# An antibody Fv against a putative pre-16S rRNA nuclease

Our target is a putative pre-16S rRNA nuclease from Candidatus Azambacteria: MKYLGIDYGEKRIGIAVSDDNGMIAFPHATIENISSTLAEIKKICDAEKPVQIVIGMPMLIGEVSPFMRTIRMFGDALARFVQIPVVYENEIFTTKMATRDGAKKNTLDQSSAALILQSWIDRNRKKE

We start from this Fv, numbered sequentially along each chain: VH: QVQLVQSGGGVVQPGRSLKLSCLASGYTFTSYHMNWVKQRPGRGLEWIGRIYFARGATHYNQDFKDRFTISRDKSKNTLYLQMNSLRPEDTAVYYCARQDTTYFDDWGQGTLVTVSS VL: DIQMTQSPSTLSASVGDRVTITCKASENIIDQVSWYQQKPGKAPKLLIYGADTLHTGVPSRFSGSGSGTDFTLTISSLQPDDFATYYCGQSYDLPSTFGQGTKVEVK

Every structure and every change in binding here is a computer prediction, not a laboratory measurement.

## CDR-L3 and CDR-H3

We begin with light-chain L94W, which is predicted to be neutral. The tryptophan keeps the leucine's backbone hydrogen bond to target K127 and adds packing against that lysine. New hydrogen bonds appear on the heavy chain, but light-chain Y92 and D93 stop packing on target R123, and Y92 loses its bond to target N90. These changes may cancel out. The starting design remains the parent sequence, the best so far, on which each candidate is built.

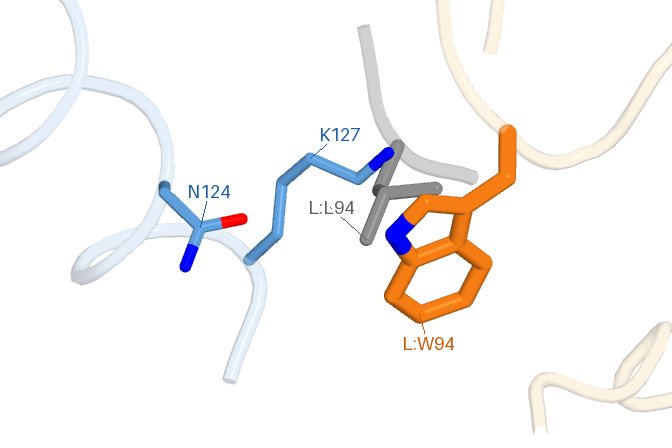
Light-chain L94W beside target N124 and K127, with the old side chain gray, the new one orange and the target blue. In every panel, a dashed line is a polar contact in that particular model; the text counts only contacts that most of the models share.

Next come heavy-chain Y52N and T101V with light-chain Y92F, and the predicted loss is large. In the parent sequence, heavy-chain Y52 rests on target P85 and T101 on target V86 and Y88, while light-chain Y92 reaches target N90 and R123. The candidate cannot be docked reliably, so we cannot tell which change matters.

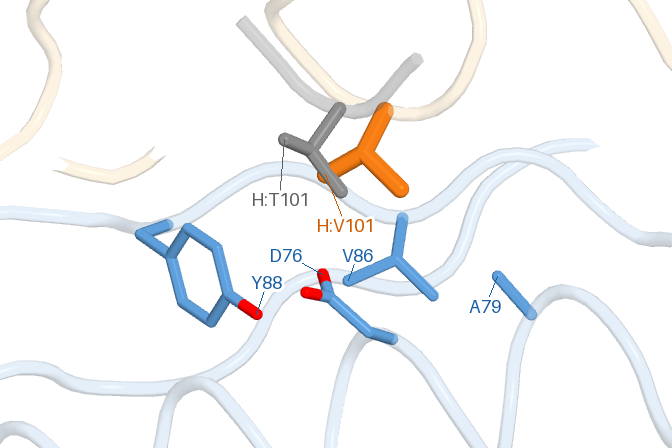
Heavy-chain T101V with target D76, A79, V86 and Y88.

Heavy-chain T101I and T102N, together with light-chain G50S, are predicted to diminish binding. The isoleucine keeps target Y88 but trades V86 for D76, an acidic neighbour poorly suited to a hydrocarbon side chain. The asparagine only grazes the target. The serine packs against target R72, while light-chain D52 loses touch with target V64. No single culprit stands out, and the parent sequence stays.

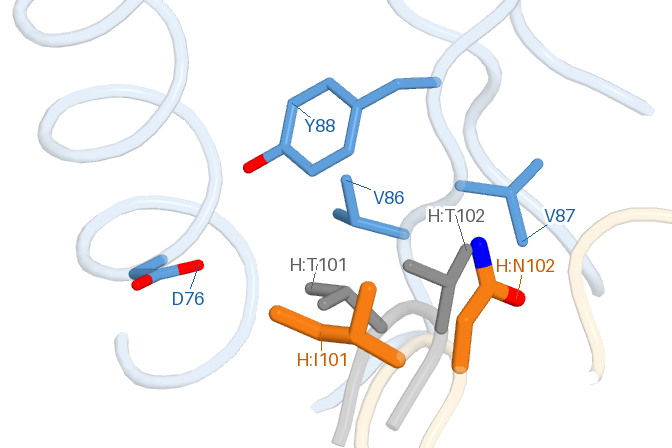
Heavy-chain T101I and T102N with target D76, V86, V87 and Y88.

## The heavy chain around target Q83

Now take heavy-chain T30S, S31V and T58R, which give a predicted gain. The serine keeps the threonine's hydrogen bond to target Q83 and also packs against it. The valine still lies on Q83, offering a more hydrophobic surface than its predecessor, and position 58 makes no lasting contact before or after. A closer fit around Q83 is plausible, though the credit belongs to the set. All three substitutions enter the parent sequence.

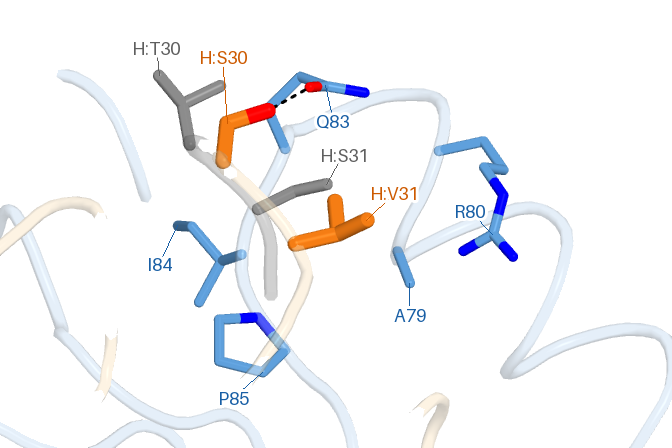
Heavy-chain S31V and T30S with target A79, R80, Q83, I84 and P85.

Combining heavy-chain V31L and Y52I with light-chain N28M brings a predicted loss. The leucine still meets target Q83, and the methionine packs on target M59, which the asparagine only brushed. But the isoleucine gives up the tyrosine's contacts with target V51 and P85, and heavy-chain S30 loses its hydrogen bond to Q83. Losing the ring may matter, but this candidate does not isolate it.

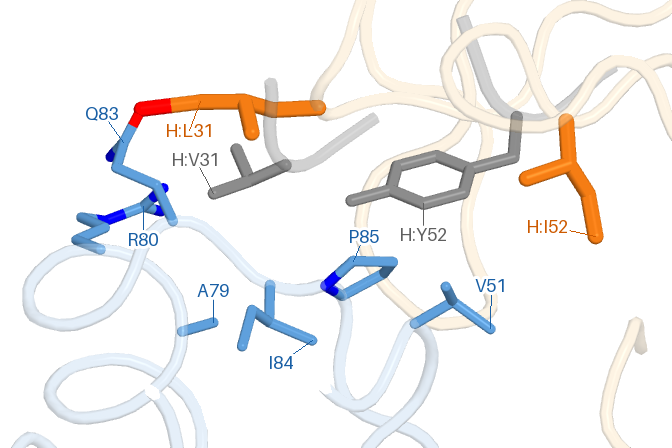
Heavy-chain V31L and Y52I with target V51, Q83, P85 and their neighbours.

On its own, heavy-chain Y32V is predicted to be deleterious. The tyrosine makes only glancing contact with target R80, and the valine has no stable contact. Nearby, heavy-chain D100 loses its salt bridge to R80, although it also escapes the like charge of target D76. Perhaps the ring works indirectly, by positioning CDR-H3.

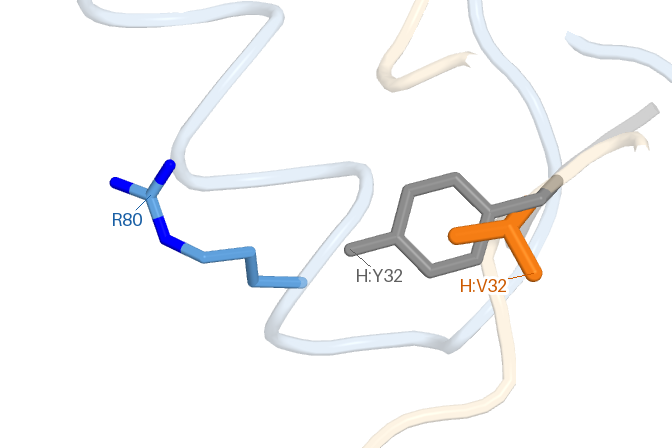
Heavy-chain Y32V near target R80.

## The target's C-terminal end and the V51–P85 patch

We return to light-chain L94W, and this time it is predicted to boost binding. The leucine already packs on target K127 and bonds to it through the backbone. The tryptophan keeps this, extends to target E128 and hydrogen-bonds to target N124, as an indole can and a leucine side chain cannot. Since the parent sequence now has three heavy-chain substitutions, the value of this one seems to depend on its background. We carry W94 forward.

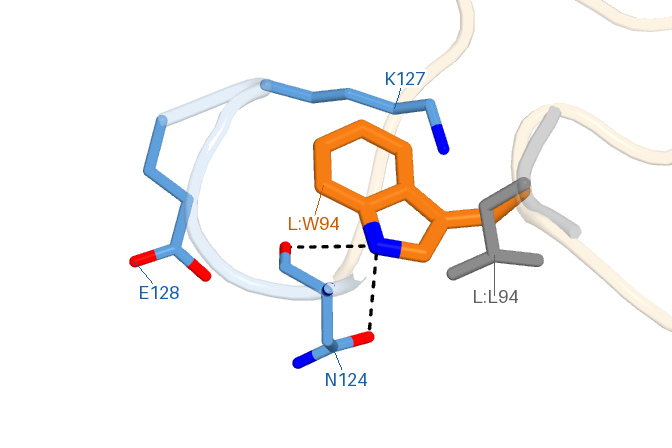
Light-chain L94W with target N124, K127 and E128.

For heavy-chain T28N with light-chain G50E and D93E, we see a large predicted loss. Beforehand, heavy-chain T28 packs on target Q83, the light-chain G50 backbone bonds to target R72, and light-chain D93 forms salt bridges with target R123 and K127. Glutamates might seem suited to these basic residues, yet no dependable pose emerges, and the cause remains open.

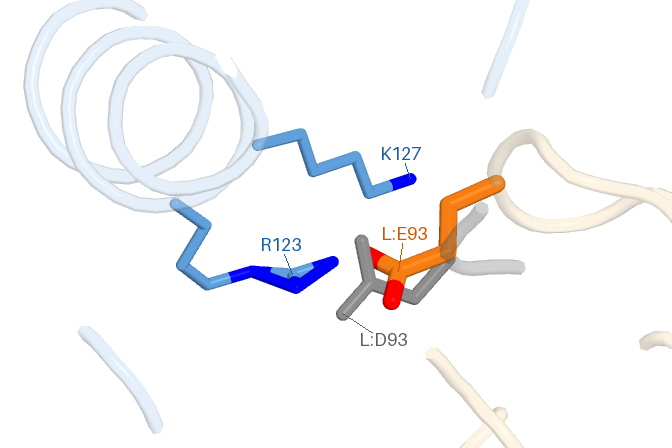
Light-chain D93E with target R123 and K127.

Heavy-chain S30L is predicted to diminish binding sharply. The serine hydrogen-bonds to both the backbone and side chain of target Q83, whereas the leucine hardly reaches it. Heavy-chain contacts with target V51 and M1 also go. Serine and threonine can both bond here, which suggests that the position suits a small residue with a hydroxyl.

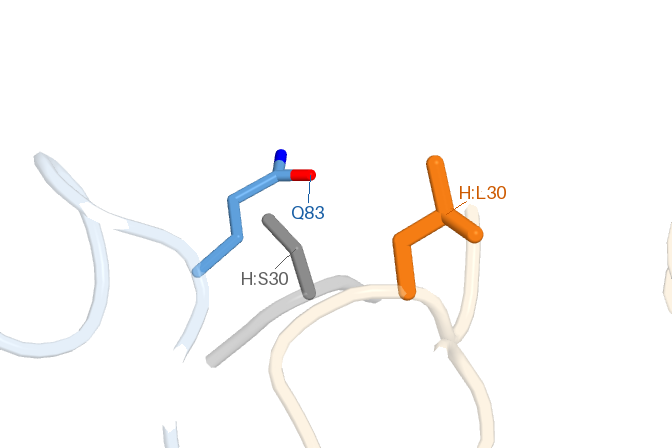
Heavy-chain S30L at target Q83, with the old binder laid onto the new pose.

A large predicted loss follows heavy-chain T28V and R55S with light-chain I30K. Heavy-chain T28 and R55 had packed on target Q83 and V51, respectively, and light-chain I30 lay among target M57, Y88, E89 and N90. Burying a lysine beside methionine and tyrosine could be costly, but with three substitutions and no trustworthy pose, that is conjecture.

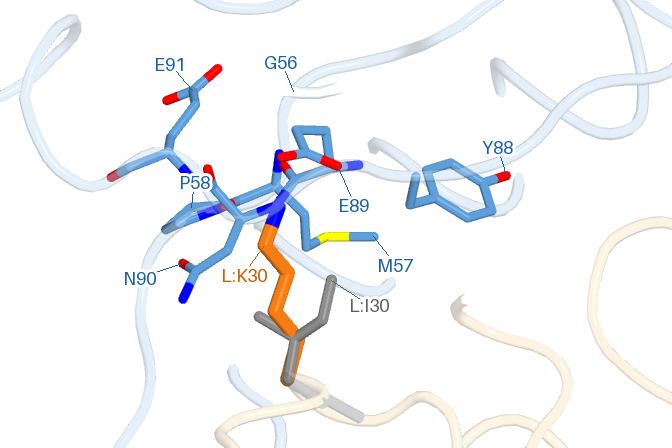
Light-chain I30K near target M57, Y88, E89 and N90, with the candidate laid onto the earlier design's pose.

Heavy-chain Y52R, by itself, is predicted to be strongly deleterious. The tyrosine spans target V51 and P85; the arginine keeps only P85, and heavy-chain A57 leaves target M1. This nonpolar patch probably prefers a broad ring to a flexible, charged chain. That would also fit the candidates carrying asparagine or isoleucine here.

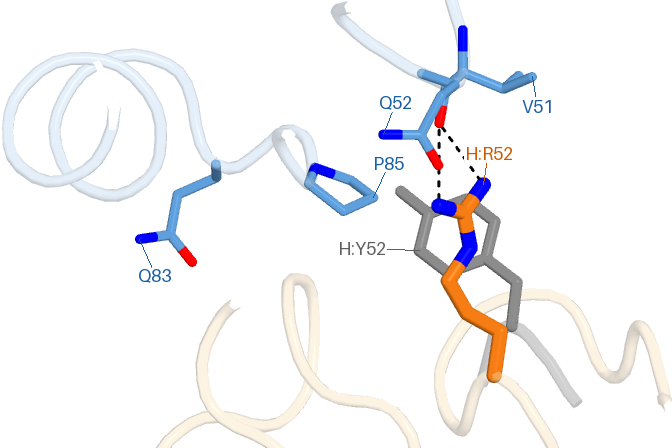
Heavy-chain Y52R with target V51, Q52, Q83 and P85.

## The light chain from target M59 to R123

With light-chain N28I we get a predicted gain. The asparagine only skims target M59 and N90, while the isoleucine packs on M59, a natural hydrophobic pairing. Light-chain S67 also settles against target G62 and E63, giving up a hydrogen bond to G62. Methionine reached M59 earlier too, but its companion substitutions obscured its effect. I28 joins the parent sequence.

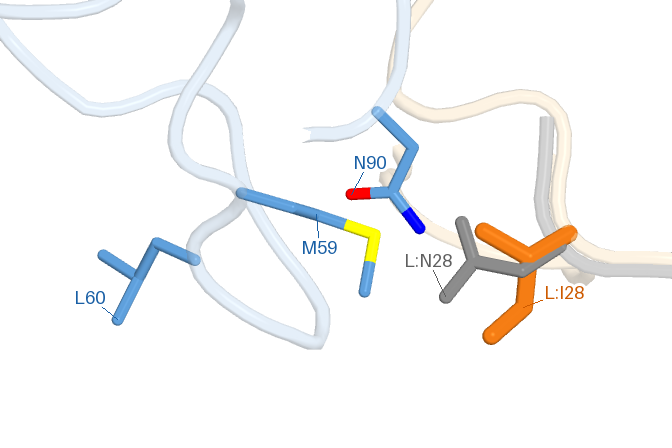
Light-chain N28I with target M59, L60 and N90.

Light-chain Y92M is predicted to diminish binding greatly. The tyrosine hydrogen-bonds to the target N90 backbone, packs on target R123 and bonds to it through its own backbone. Methionine does none of this, merely brushing target V87 and Y88, and light-chain D93 stops packing on R123. A rigid ring with a polar tip seems needed to span this gap.

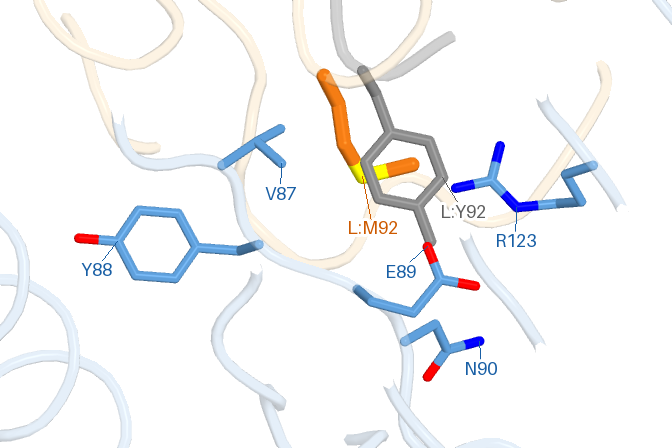
Light-chain Y92M with target V87, Y88, E89, N90 and R123.

Changing light-chain D31E, G50R and D52P together produces a large predicted loss. The glutamate keeps the salt bridge to target R72, shifting its packing from target M68 to V64. The arginine pairs with target D76, but puts a positive charge beside R72, where glycine offered a backbone hydrogen bond. The proline forfeits the salt bridges to target R69 and R72, and light-chain T53 lets go of R72. Together they probably spoil the charge match with this basic helix.

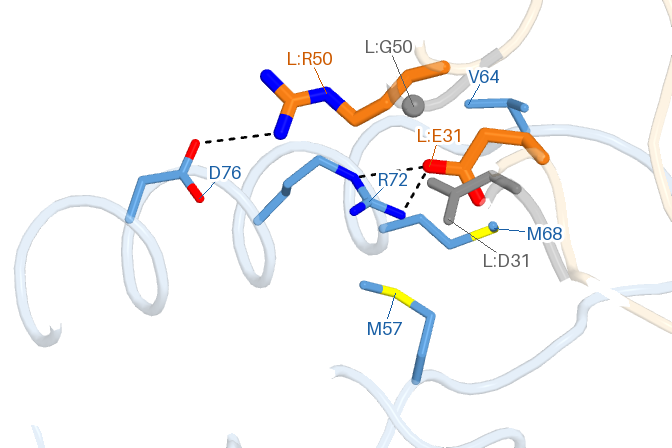
Light-chain D31E and G50R with target M57, V64, M68, R72 and D76.

Even the conservative light-chain I30V is predicted to be deleterious. Valine still packs on target M57, M59 and N90, but no longer on Y88. The isoleucine's extra carbon appears to fill useful space, and a new hydrogen bond from light-chain S67 to target E63 does not compensate.

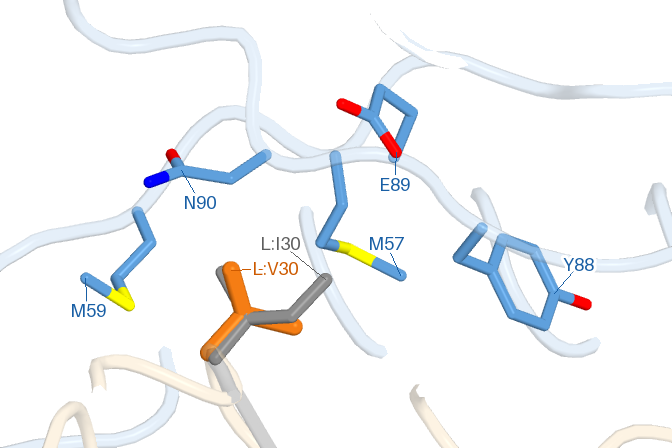
Light-chain I30V with target M57, M59, Y88, E89 and N90.

Light-chain I28F gives a large predicted loss. The ring keeps target M59 and adds N90, yet light-chain G50 loses its bond to target R72, and the bonds from light-chain S67 to target L60 and G62 are lost or rearranged. The likely reading is that a bulky ring displaces the surrounding light chain, where isoleucine fits.

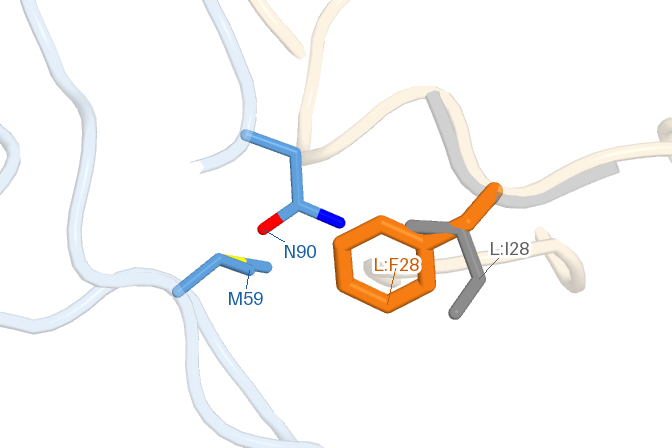
Light-chain I28F with target M59 and N90.

Heavy-chain V31S with light-chain Y92F and W94L is predicted to be strongly deleterious. The valine covers target A79, Q83 and I84, but the serine keeps only Q83. The phenylalanine, lacking a hydroxyl, loses the bond to target N90 and scarcely meets R123. The leucine loses target N124 and only grazes K127. Each site thins out, so we cannot apportion the blame, and the parent sequence is unchanged.

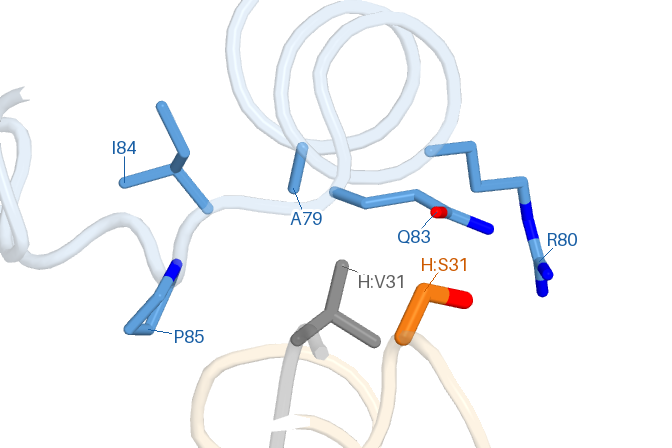
Heavy-chain V31S with target A79, R80, Q83, I84 and P85.

## The whole interface

The best design carries heavy-chain T30S, S31V and T58R with light-chain N28I and L94W. Its modelled interface is confident, and it shows a large predicted gain over the start.

Here is its sequence: VH: QVQLVQSGGGVVQPGRSLKLSCLASGYTFSVYHMNWVKQRPGRGLEWIGRIYFARGARHYNQDFKDRFTISRDKSKNTLYLQMNSLRPEDTAVYYCARQDTTYFDDWGQGTLVTVSS VL: DIQMTQSPSTLSASVGDRVTITCKASEIIIDQVSWYQQKPGKAPKLLIYGADTLHTGVPSRFSGSGSGTDFTLTISSLQPDDFATYYCGQSYDWPSTFGQGTKVEVK

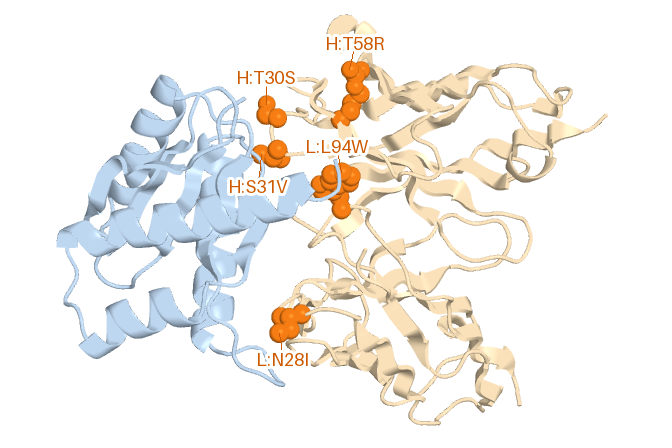
The final complex, with the target pale blue, the binder pale orange and side chains that differ from the start as orange spheres.

So what does this target want? On the heavy chain, the predictions favor a small hydroxyl residue at 30 against target Q83, and tyrosines at 32 and 52, the latter covering target V51 and P85. Valine at 31 fits against target A79, Q83 and I84, though it was never tested alone.

On the light chain, they favor isoleucines at 28 and 30 for the patch around target M59, tyrosine at 92 between target N90 and R123, and, in this background, tryptophan at 94 against target N124 and K127. Aspartates at 31, 52 and 93 complement target R69, R72 and R123, and glycine at 50 lies against R72, although these were only changed in combinations.

The predictions argue against leucine at heavy-chain 30, arginine at heavy-chain 52, a ring at light-chain 28, a shorter side chain at light-chain 30 and, more tentatively, positive charge facing target R72. Above all, they favor side chains that add contact while leaving their neighbours' contacts largely in place.